Side-chain replacements in a minibinder against a DUF4258 domain-containing protein

The surface that the binder covered on its target, a DUF4258 domain-containing protein, consisted of a helix rich in histidine and basic residues, part of a sheet, and neighbouring loops. All structures were computed, and effects on binding were judged from those predicted complexes rather than measured.

Target sequence: MAVLKKIHEFGKRNRIEFTHHARLRMYKRGISAEDIRECLLKGRIVESHPNDRPYPSYLLFLEDKYLYTVCAVAETKIYIITAYYP

Starting binder, 87 residues: MREVRLIDAFFEGDRLVSFVLVEDGDLVEVRTEDISGSARSGDVIEFTARIGDRESRFRIDLRARTLTVDDDTFPLSPAAARSLLTR

This is the structural model for those sequences.
């Protein structure tokens, strides 16, 4: 499970960058950066798009908070595309 | 074949401020300056957006759960539909 381990490591090292769209939606939805980090550390992959460019993208789900996070996993960091509650 | 997947869209009232999609595998964030003519009538949202040098007309039908880009129609994923409903 190389991808999930990579996501966990980026979460642990706080190698996280938020896109402009993600920042707007997190503000409106009351989702904090720490909520996102928890999703990276404890969430599971529920959709995989390995052929997305410039980086493969994934939909993560954190059951404890019912939080979805869409991210793109680059070589040195993870980009947060958006996040939402069901 | 052409593939379009809407990830999320953000509205201020009826005005589309930004959205994110994957077009033929390319993840694209589109901001306010590249969006025009946004309007919502009931369950239908229409707008024009520039991606690169290309301008396309978009139509989101929340009732039918579809996205139309110019003359091509794609299903809205459950994730995208849910995201739009939670605005």
């Amino acid at each position: 499970m190389a991808v999930l381990k990579k996501i966990h490591e980026f979460g642990k090292r706080n190698r996280i960058e938020f896109t402009h769209h993600a920042r707007l939606r997190m503000y409106k939805r009351g989702i904090s950066a720490e909520d996102i980090r928890e999703c990276l550390l404890k969430g599971r992959i529920v959709e995989s798009h390995p052929n997305d460019r410039p980086y493969p993208s994934y939909l993560l789900f954190l059951e404890d908070k019912y939080l979805y996070t869409v991210c793109a996993v680059a070589e040195t960091k993870i980009y947060i595309i958006t996040a939402y509650y069901p | 074949m052409r593939e379009v997947r809407l990830i999320d869209a953000f509205f201020e009232g009826d005005r589309l401020v930004s959205f994110v999609l994957v077009e033929d595998g390319d993840l694209v964030e589109v901001r306010t300056e590249d969006i025009s003519g946004s309007a919502r009538s009931g369950d239908v949202i229409e707008f024009t957006a520039r991606i690169g040098d290309r301008e396309s007309r978009f139509r989101i039908d929340l009732r039918a759960r579809t996205l139309t880009v110019d003359d091509d129609t794609f299903p809205l994923s459950p994730a995208a539909a849910r995201s739009l409903l939670t605005r």

The first variant was R5N/I7W/R87N. On the binder's first strand, Arg5 had touched target His49 and formed a salt bridge with Asp52, while Ile7 lay against target Val70. Terminal Arg87 had made a backbone hydrogen bond to target Arg25. For this variant, predicted binding deteriorated. Asn5 bonded to the backbone of target Arg53 instead, Trp7 shifted to target Ala72, Tyr79 and Ile81, and Asn87 made little contact. Losing the salt bridge or adding bulk may have been responsible.

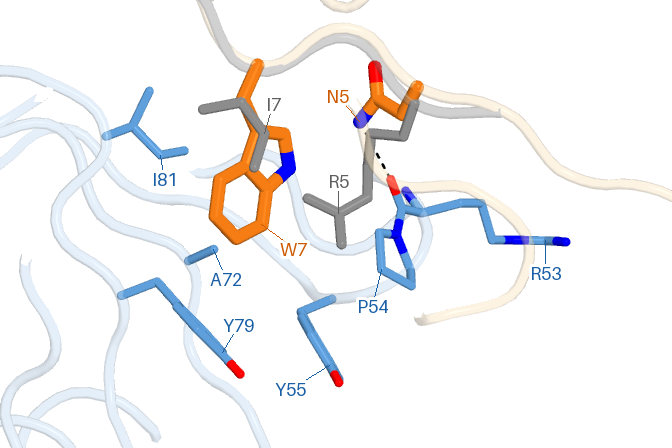
I7W and R5N near target Arg53, Ala72, Tyr79 and Ile81, with the old binder laid onto the new pose, old side chains gray, new ones orange and target residues blue. Each close-up shows one of several predicted models, with close polar atoms joined by dashes; only those that persist from model to model count as bonds in the text.

In V22F/S83E, the second strand's Val22 had rested on target Asp52, and helical Ser83 had hydrogen-bonded to target Arg25 and Arg29 and touched Tyr84. Modelled binding was much lower. Phe22 added contact with target Ile81, and Glu83 formed salt bridges with both arginines but left Tyr84. Favourable charge pairing apparently could not make up for a poorer fit at one or both positions.

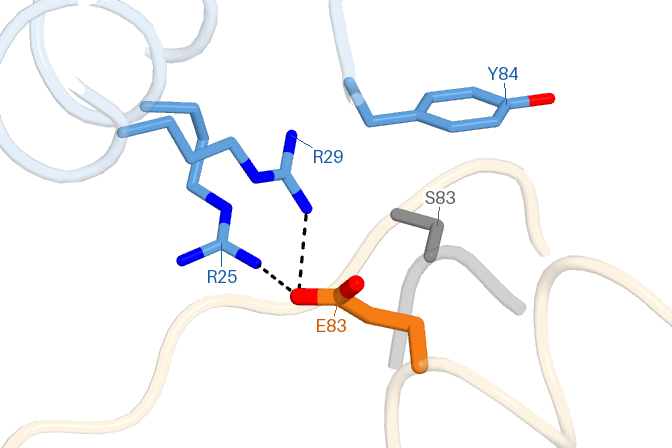
S83E beside target Arg25, Arg29 and Tyr84.

S18G/V22I/D26F altered the binder's sheet, where Ser18 had hydrogen-bonded to target His21, Val22 had touched target Asp52, and Asp26 had paired with target Arg53. Predicted engagement of the target persisted about unchanged. Gly18 hardly reached His21, Ile22 stayed on Asp52, and Phe26 lay against Arg53. Neither the serine's hydrogen bond nor the aspartate's charge seemed essential.

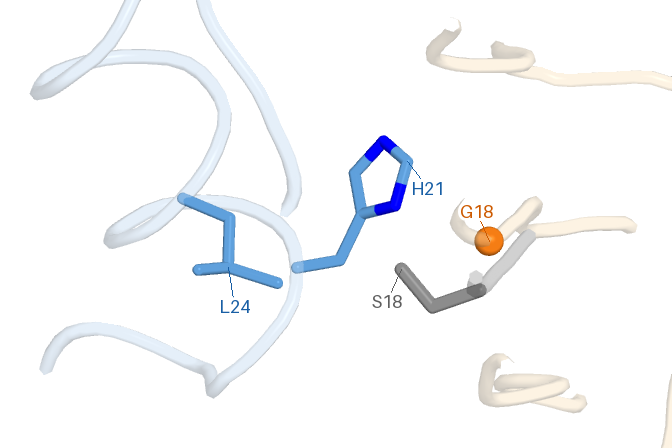
S18G beside target His21 and Leu24.

F58W/R82A replaced Phe58, which had no lasting target contact, and helical Arg82, which had leaned on target Pro86. The variant showed essentially unchanged binding in the prediction. Trp58 remained off the interface and Ala82 only grazed target Tyr84. Binder Thr86 now touched Pro86 and binder Ala79 bonded to Tyr84, perhaps compensating.

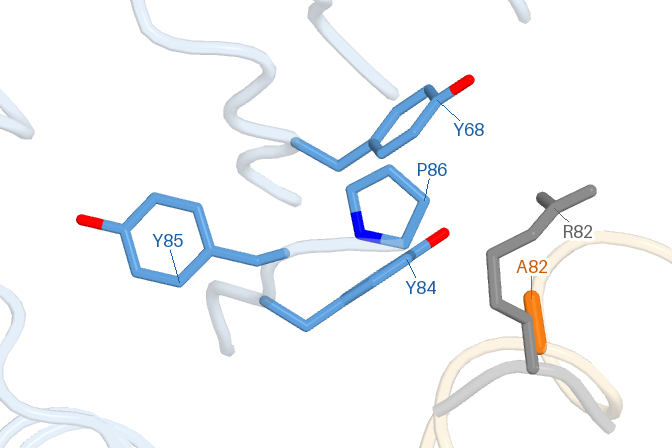
R82A near target Tyr68, Tyr84, Tyr85 and Pro86.

D8T/R87E changed Arg87, with its backbone bond to target Arg25, and Asp8 on the first strand. Asp8 had hydrogen-bonded to target His21 and Thr82 and formed salt bridges with Arg25 and Arg29. When this variant was modelled, the complex was severely destabilized, and the binder could not be placed reliably. Threonine lacks the carboxylate that tied those residues together, a plausible cause, although Glu87 may have contributed.

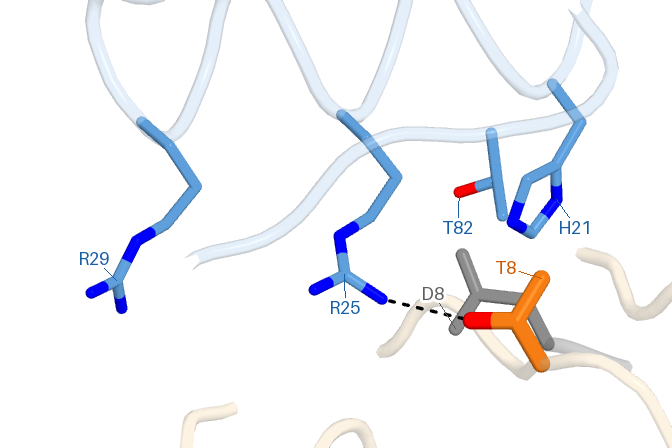
D8T among target His21, Arg25, Arg29 and Thr82.

R5Y/D8H put rings in place of Arg5, the partner of target His49 and Asp52, and Asp8, the partner of target His21, Thr82 and both helix arginines. The predicted binding verdict was much worse. No trustworthy arrangement of the complex emerged, possibly because two sets of charge pairs were removed at once.

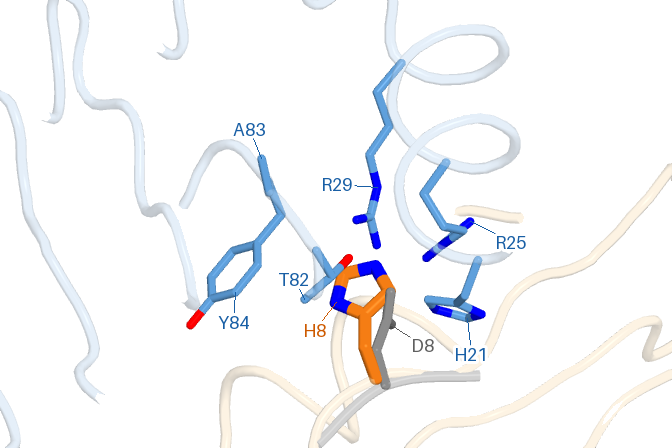
D8H near target His21, Arg25, Arg29 and Thr82, with the variant laid onto the earlier design's pose.

R87Q alone replaced the terminal arginine whose backbone had bonded to target Arg25. Binding probably improved, according to the model. Gln87 rested against Arg25, binder Ala79 and Thr86 gained contacts with target Tyr84 and Pro86, and binder Asp8 and Ser83 lost bonds to target Arg29. Removing a positive charge beside the basic helix may have eased repulsion. This became the best design so far and the parent of the next variants.

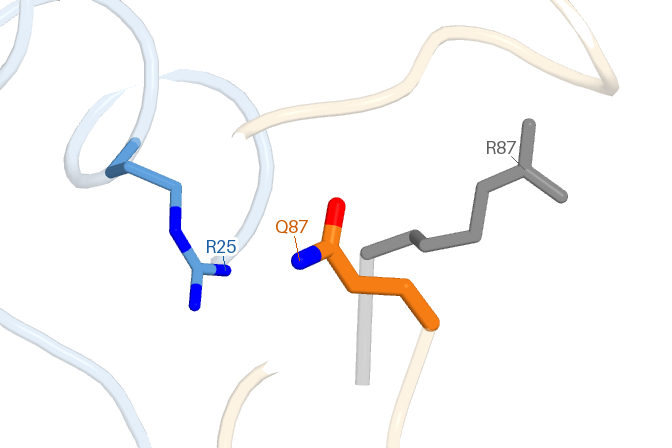
R87Q beside target Arg25.

In F10D/D26N/T86S, the first strand's Phe10 had covered target Leu24, Arg25 and Lys28, Asp26 had paired with target Arg53, and helical Thr86 had touched target Pro86. Predicted binding was lower. Asp10 formed salt bridges with Arg25 and Lys28 but lost Leu24, Asn26 hydrogen-bonded to Arg53, and Ser86 only brushed target Tyr85. A ring lying across the leucine and the nonpolar stems of the basic residues may have been worth more than exposed salt bridges.

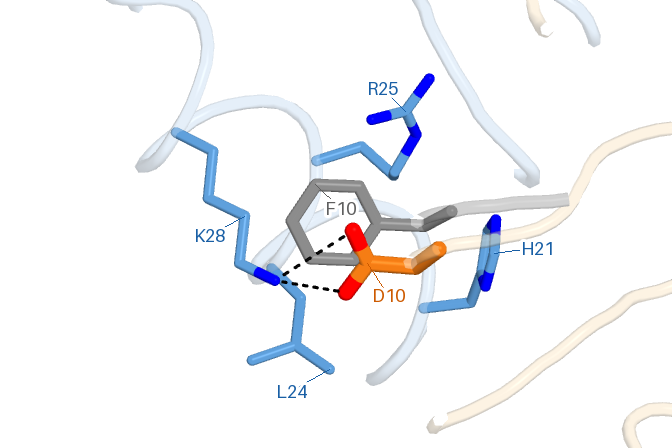
F10D beside target His21, Leu24, Arg25 and Lys28.

D26N was then made by itself, at the third-strand aspartate that had paired with target Arg53. Computed engagement stayed about the same. A hydrogen bond from Asn26 apparently substituted for the salt bridge, so this replacement was unlikely to explain the preceding loss.

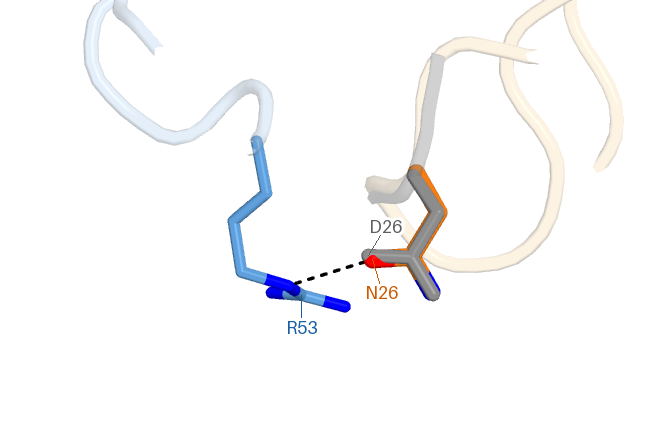
D26N beside target Arg53.

S41D changed a fourth-strand serine with no persistent target contact. The variant showed about the same predicted binding. Asp41 also stayed clear of the target, presumably leaving its charge without a partner there.

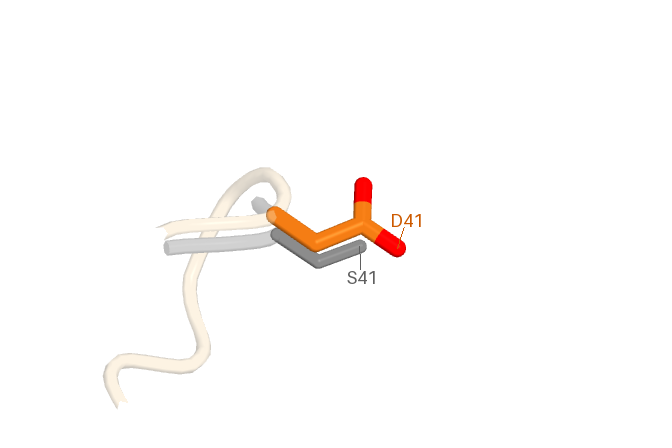
S41D, with no target residue close enough to be drawn.

In R5K/I7V/D24T, Arg5 had held target His49 and Asp52, Ile7 had touched target Val70 and Ile81, and loop residue Asp24 had made a backbone bond to target Arg53. When modelled, the complex was strongly destabilized. Thr24 kept the backbone bond, but Lys5 held no stable contact and Val7 scarcely reached Val70. This suggested that position 5 needed arginine's reach and flat guanidinium group, that position 7 needed isoleucine's extra carbon, or both.

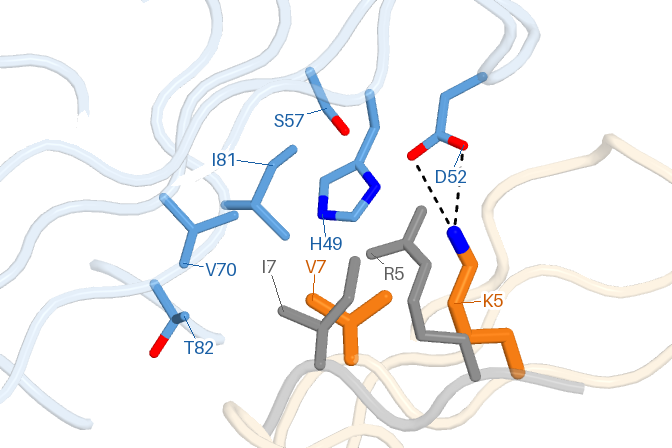
R5K and I7V near target His49, Asp52, Val70 and Ile81.

R5L/D24N/E29A again changed Arg5 and Asp24, the partners of target His49, Asp52 and Arg53, along with third-strand Glu29, which had touched target His21 and bonded to its backbone. The computed verdict on binding was much worse, and the binder's position was left uncertain. Leucine and alanine cannot make side-chain hydrogen bonds, so two polar attachments were probably lost together.

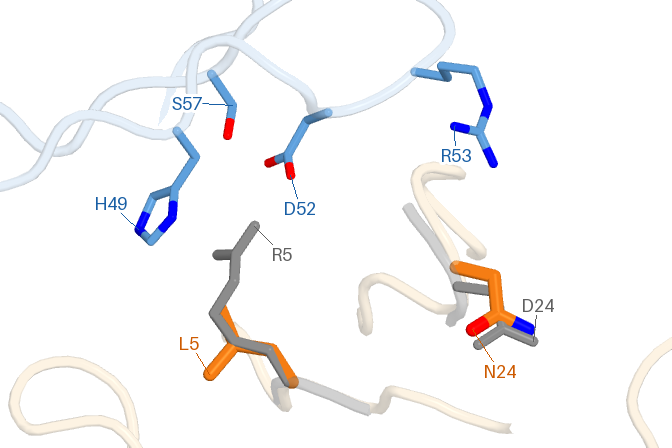
R5L and D24N near target His49, Asp52 and Arg53, with the variant laid onto the earlier design's pose.

T48I replaced a fifth-strand threonine that had no regular contact with the target. Predicted binding persisted more or less unchanged. Ile48 remained outside the interface, which likely explained the lack of effect.

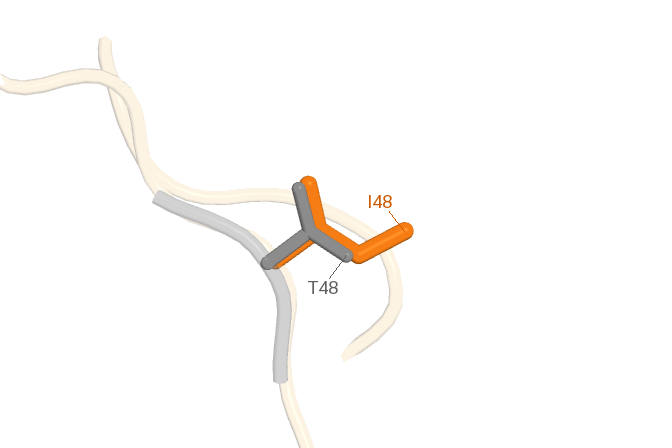
T48I, with no target residue near enough to be shown.

E12D/S18V shortened first-strand Glu12, which had no steady partner on the target, and replaced Ser18, which had touched and hydrogen-bonded to target His21. Modelled binding was far lower, with no dependable placement of the binder. Since glycine had been tolerated at position 18, crowding by the branched valine seemed a likelier cause than the missing hydroxyl.

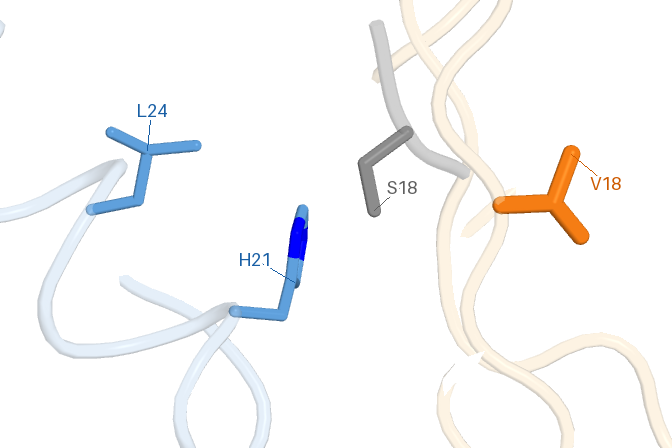
S18V beside target His21 and Leu24.

E12D/D26N/L27I changed the unpartnered Glu12 and two third-strand residues. Asp26 had paired with target Arg53, while Leu27 had made a backbone-to-backbone bond with Arg53 and touched target Ile81. Predicted engagement intensified. Asp12 formed a salt bridge with target Lys28, Asn26 hydrogen-bonded to Arg53, and Ile27 kept the leucine's contacts while also packing against target Asp52 and Arg53. D26N alone had been neutral, so the gain plausibly came from the new salt bridge or the strand-favouring isoleucine. The result also pointed to Val18 as the problem in the previous variant. All three replacements were carried forward in the new best design so far.

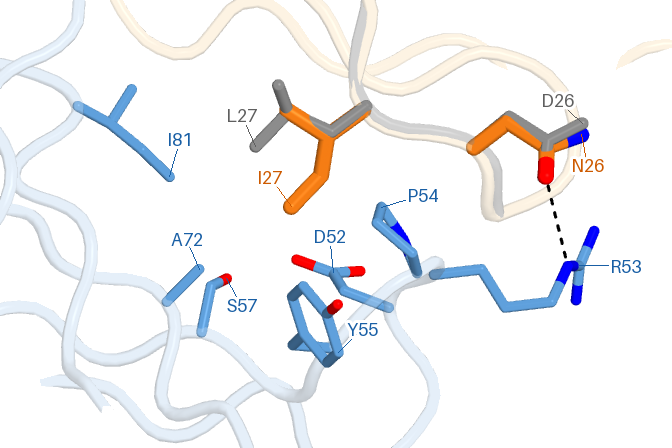
L27I and D26N near target Asp52, Arg53 and Ile81.

In L16V/T86S, second-strand Leu16 had made no sustained target contact, while Thr86 had touched target Pro86 and bonded through its backbone to target Arg29. The variant showed better predicted binding, and both replacements were kept. Val16 stayed off the interface. Ser86 retained the threonine's contacts and added hydrogen bonds to target Arg25 and the backbone of Tyr85, although binder Asp12 lost its salt bridge. The smaller residue may have positioned its hydroxyl more easily, but it had not done so alongside F10D, and an indirect effect of Val16 remained possible.

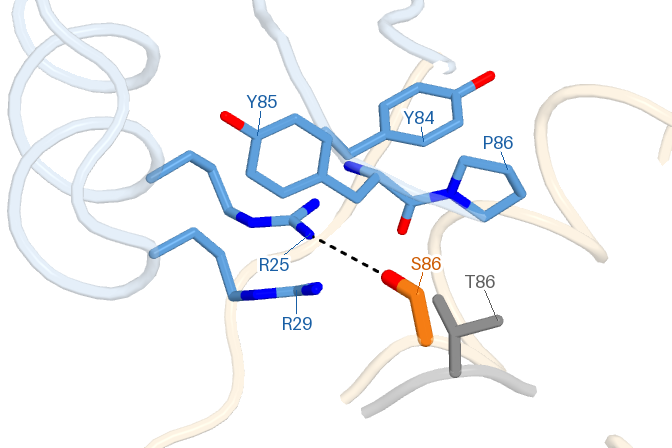
T86S among target Arg25, Arg29, Tyr84, Tyr85 and Pro86.

In D8E/F19M/R31E, Asp8 had linked target His21, Arg25 and Thr82, second-strand Phe19 had grazed His21, and loop residue Arg31 had rested on target His20. When modelled, the complex was greatly destabilized. Glu8 kept Thr82 but traded His21 and Arg25 for Arg29, Met19 had no stable contact, and Glu31 left His20. Binder Phe10 and Ser18 also lost their hold on target Leu24 and His21. The longer acid may have pushed the sheet away from the target helix, though the other replacements could have shared the blame.

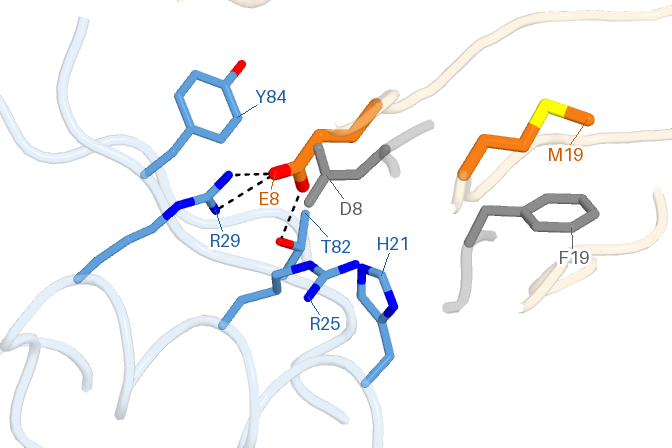
D8E and F19M near target His21, Arg25, Arg29 and Thr82.

The best design overall carried E12D/L16V/D26N/L27I/T86S/R87Q. Its predicted binding was far better than that of the start, and its interface was modelled with confidence.

Final binder: MREVRLIDAFFDGDRVVSFVLVEDGNIVEVRTEDISGSARSGDVIEFTARIGDRESRFRIDLRARTLTVDDDTFPLSPAAARSLLSQ

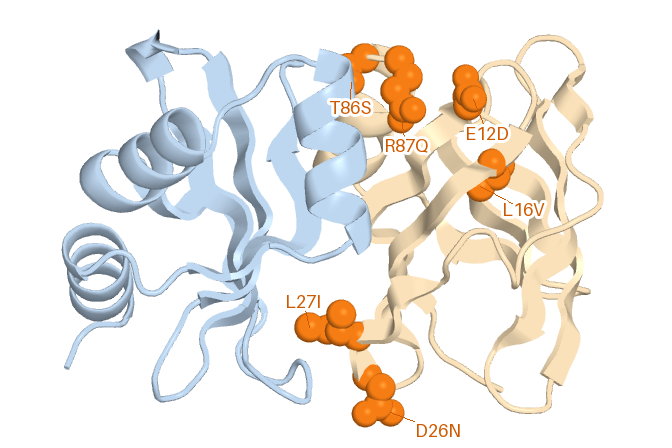
The whole final complex, with the target pale blue, the binder pale orange and side chains that differ from the start as orange spheres.

Against the target's helix, the predictions favoured binder Asp8 linking His21, Arg25 and Thr82, an aromatic Phe10 over Leu24 and Lys28, and a small residue at position 18, with Glu29 and Arg31 meeting His21 and His20. At the target's sheet and adjoining loop, they favoured binder Arg5 on His49 and Asp52, medium-sized aliphatic residues at 7 and 27 against Val70 and Ile81, and backbone bonds to Arg53. Binder position 26 accepted acidic, amide and aromatic side chains. Toward the binder's end, small polar residues at 83 and 86 and a neutral glutamine at 87 suited target Arg25 and the Tyr84 to Pro86 stretch.

Every variant that replaced Arg5 or Asp8 fared worse in the predictions, even with the charge conserved, though each also carried other changes. The models likewise argued against valine at 18, large rings at 7 or 22, and acids at 10 or 83 that gained salt bridges at the expense of packing, all of which were tested only in combination.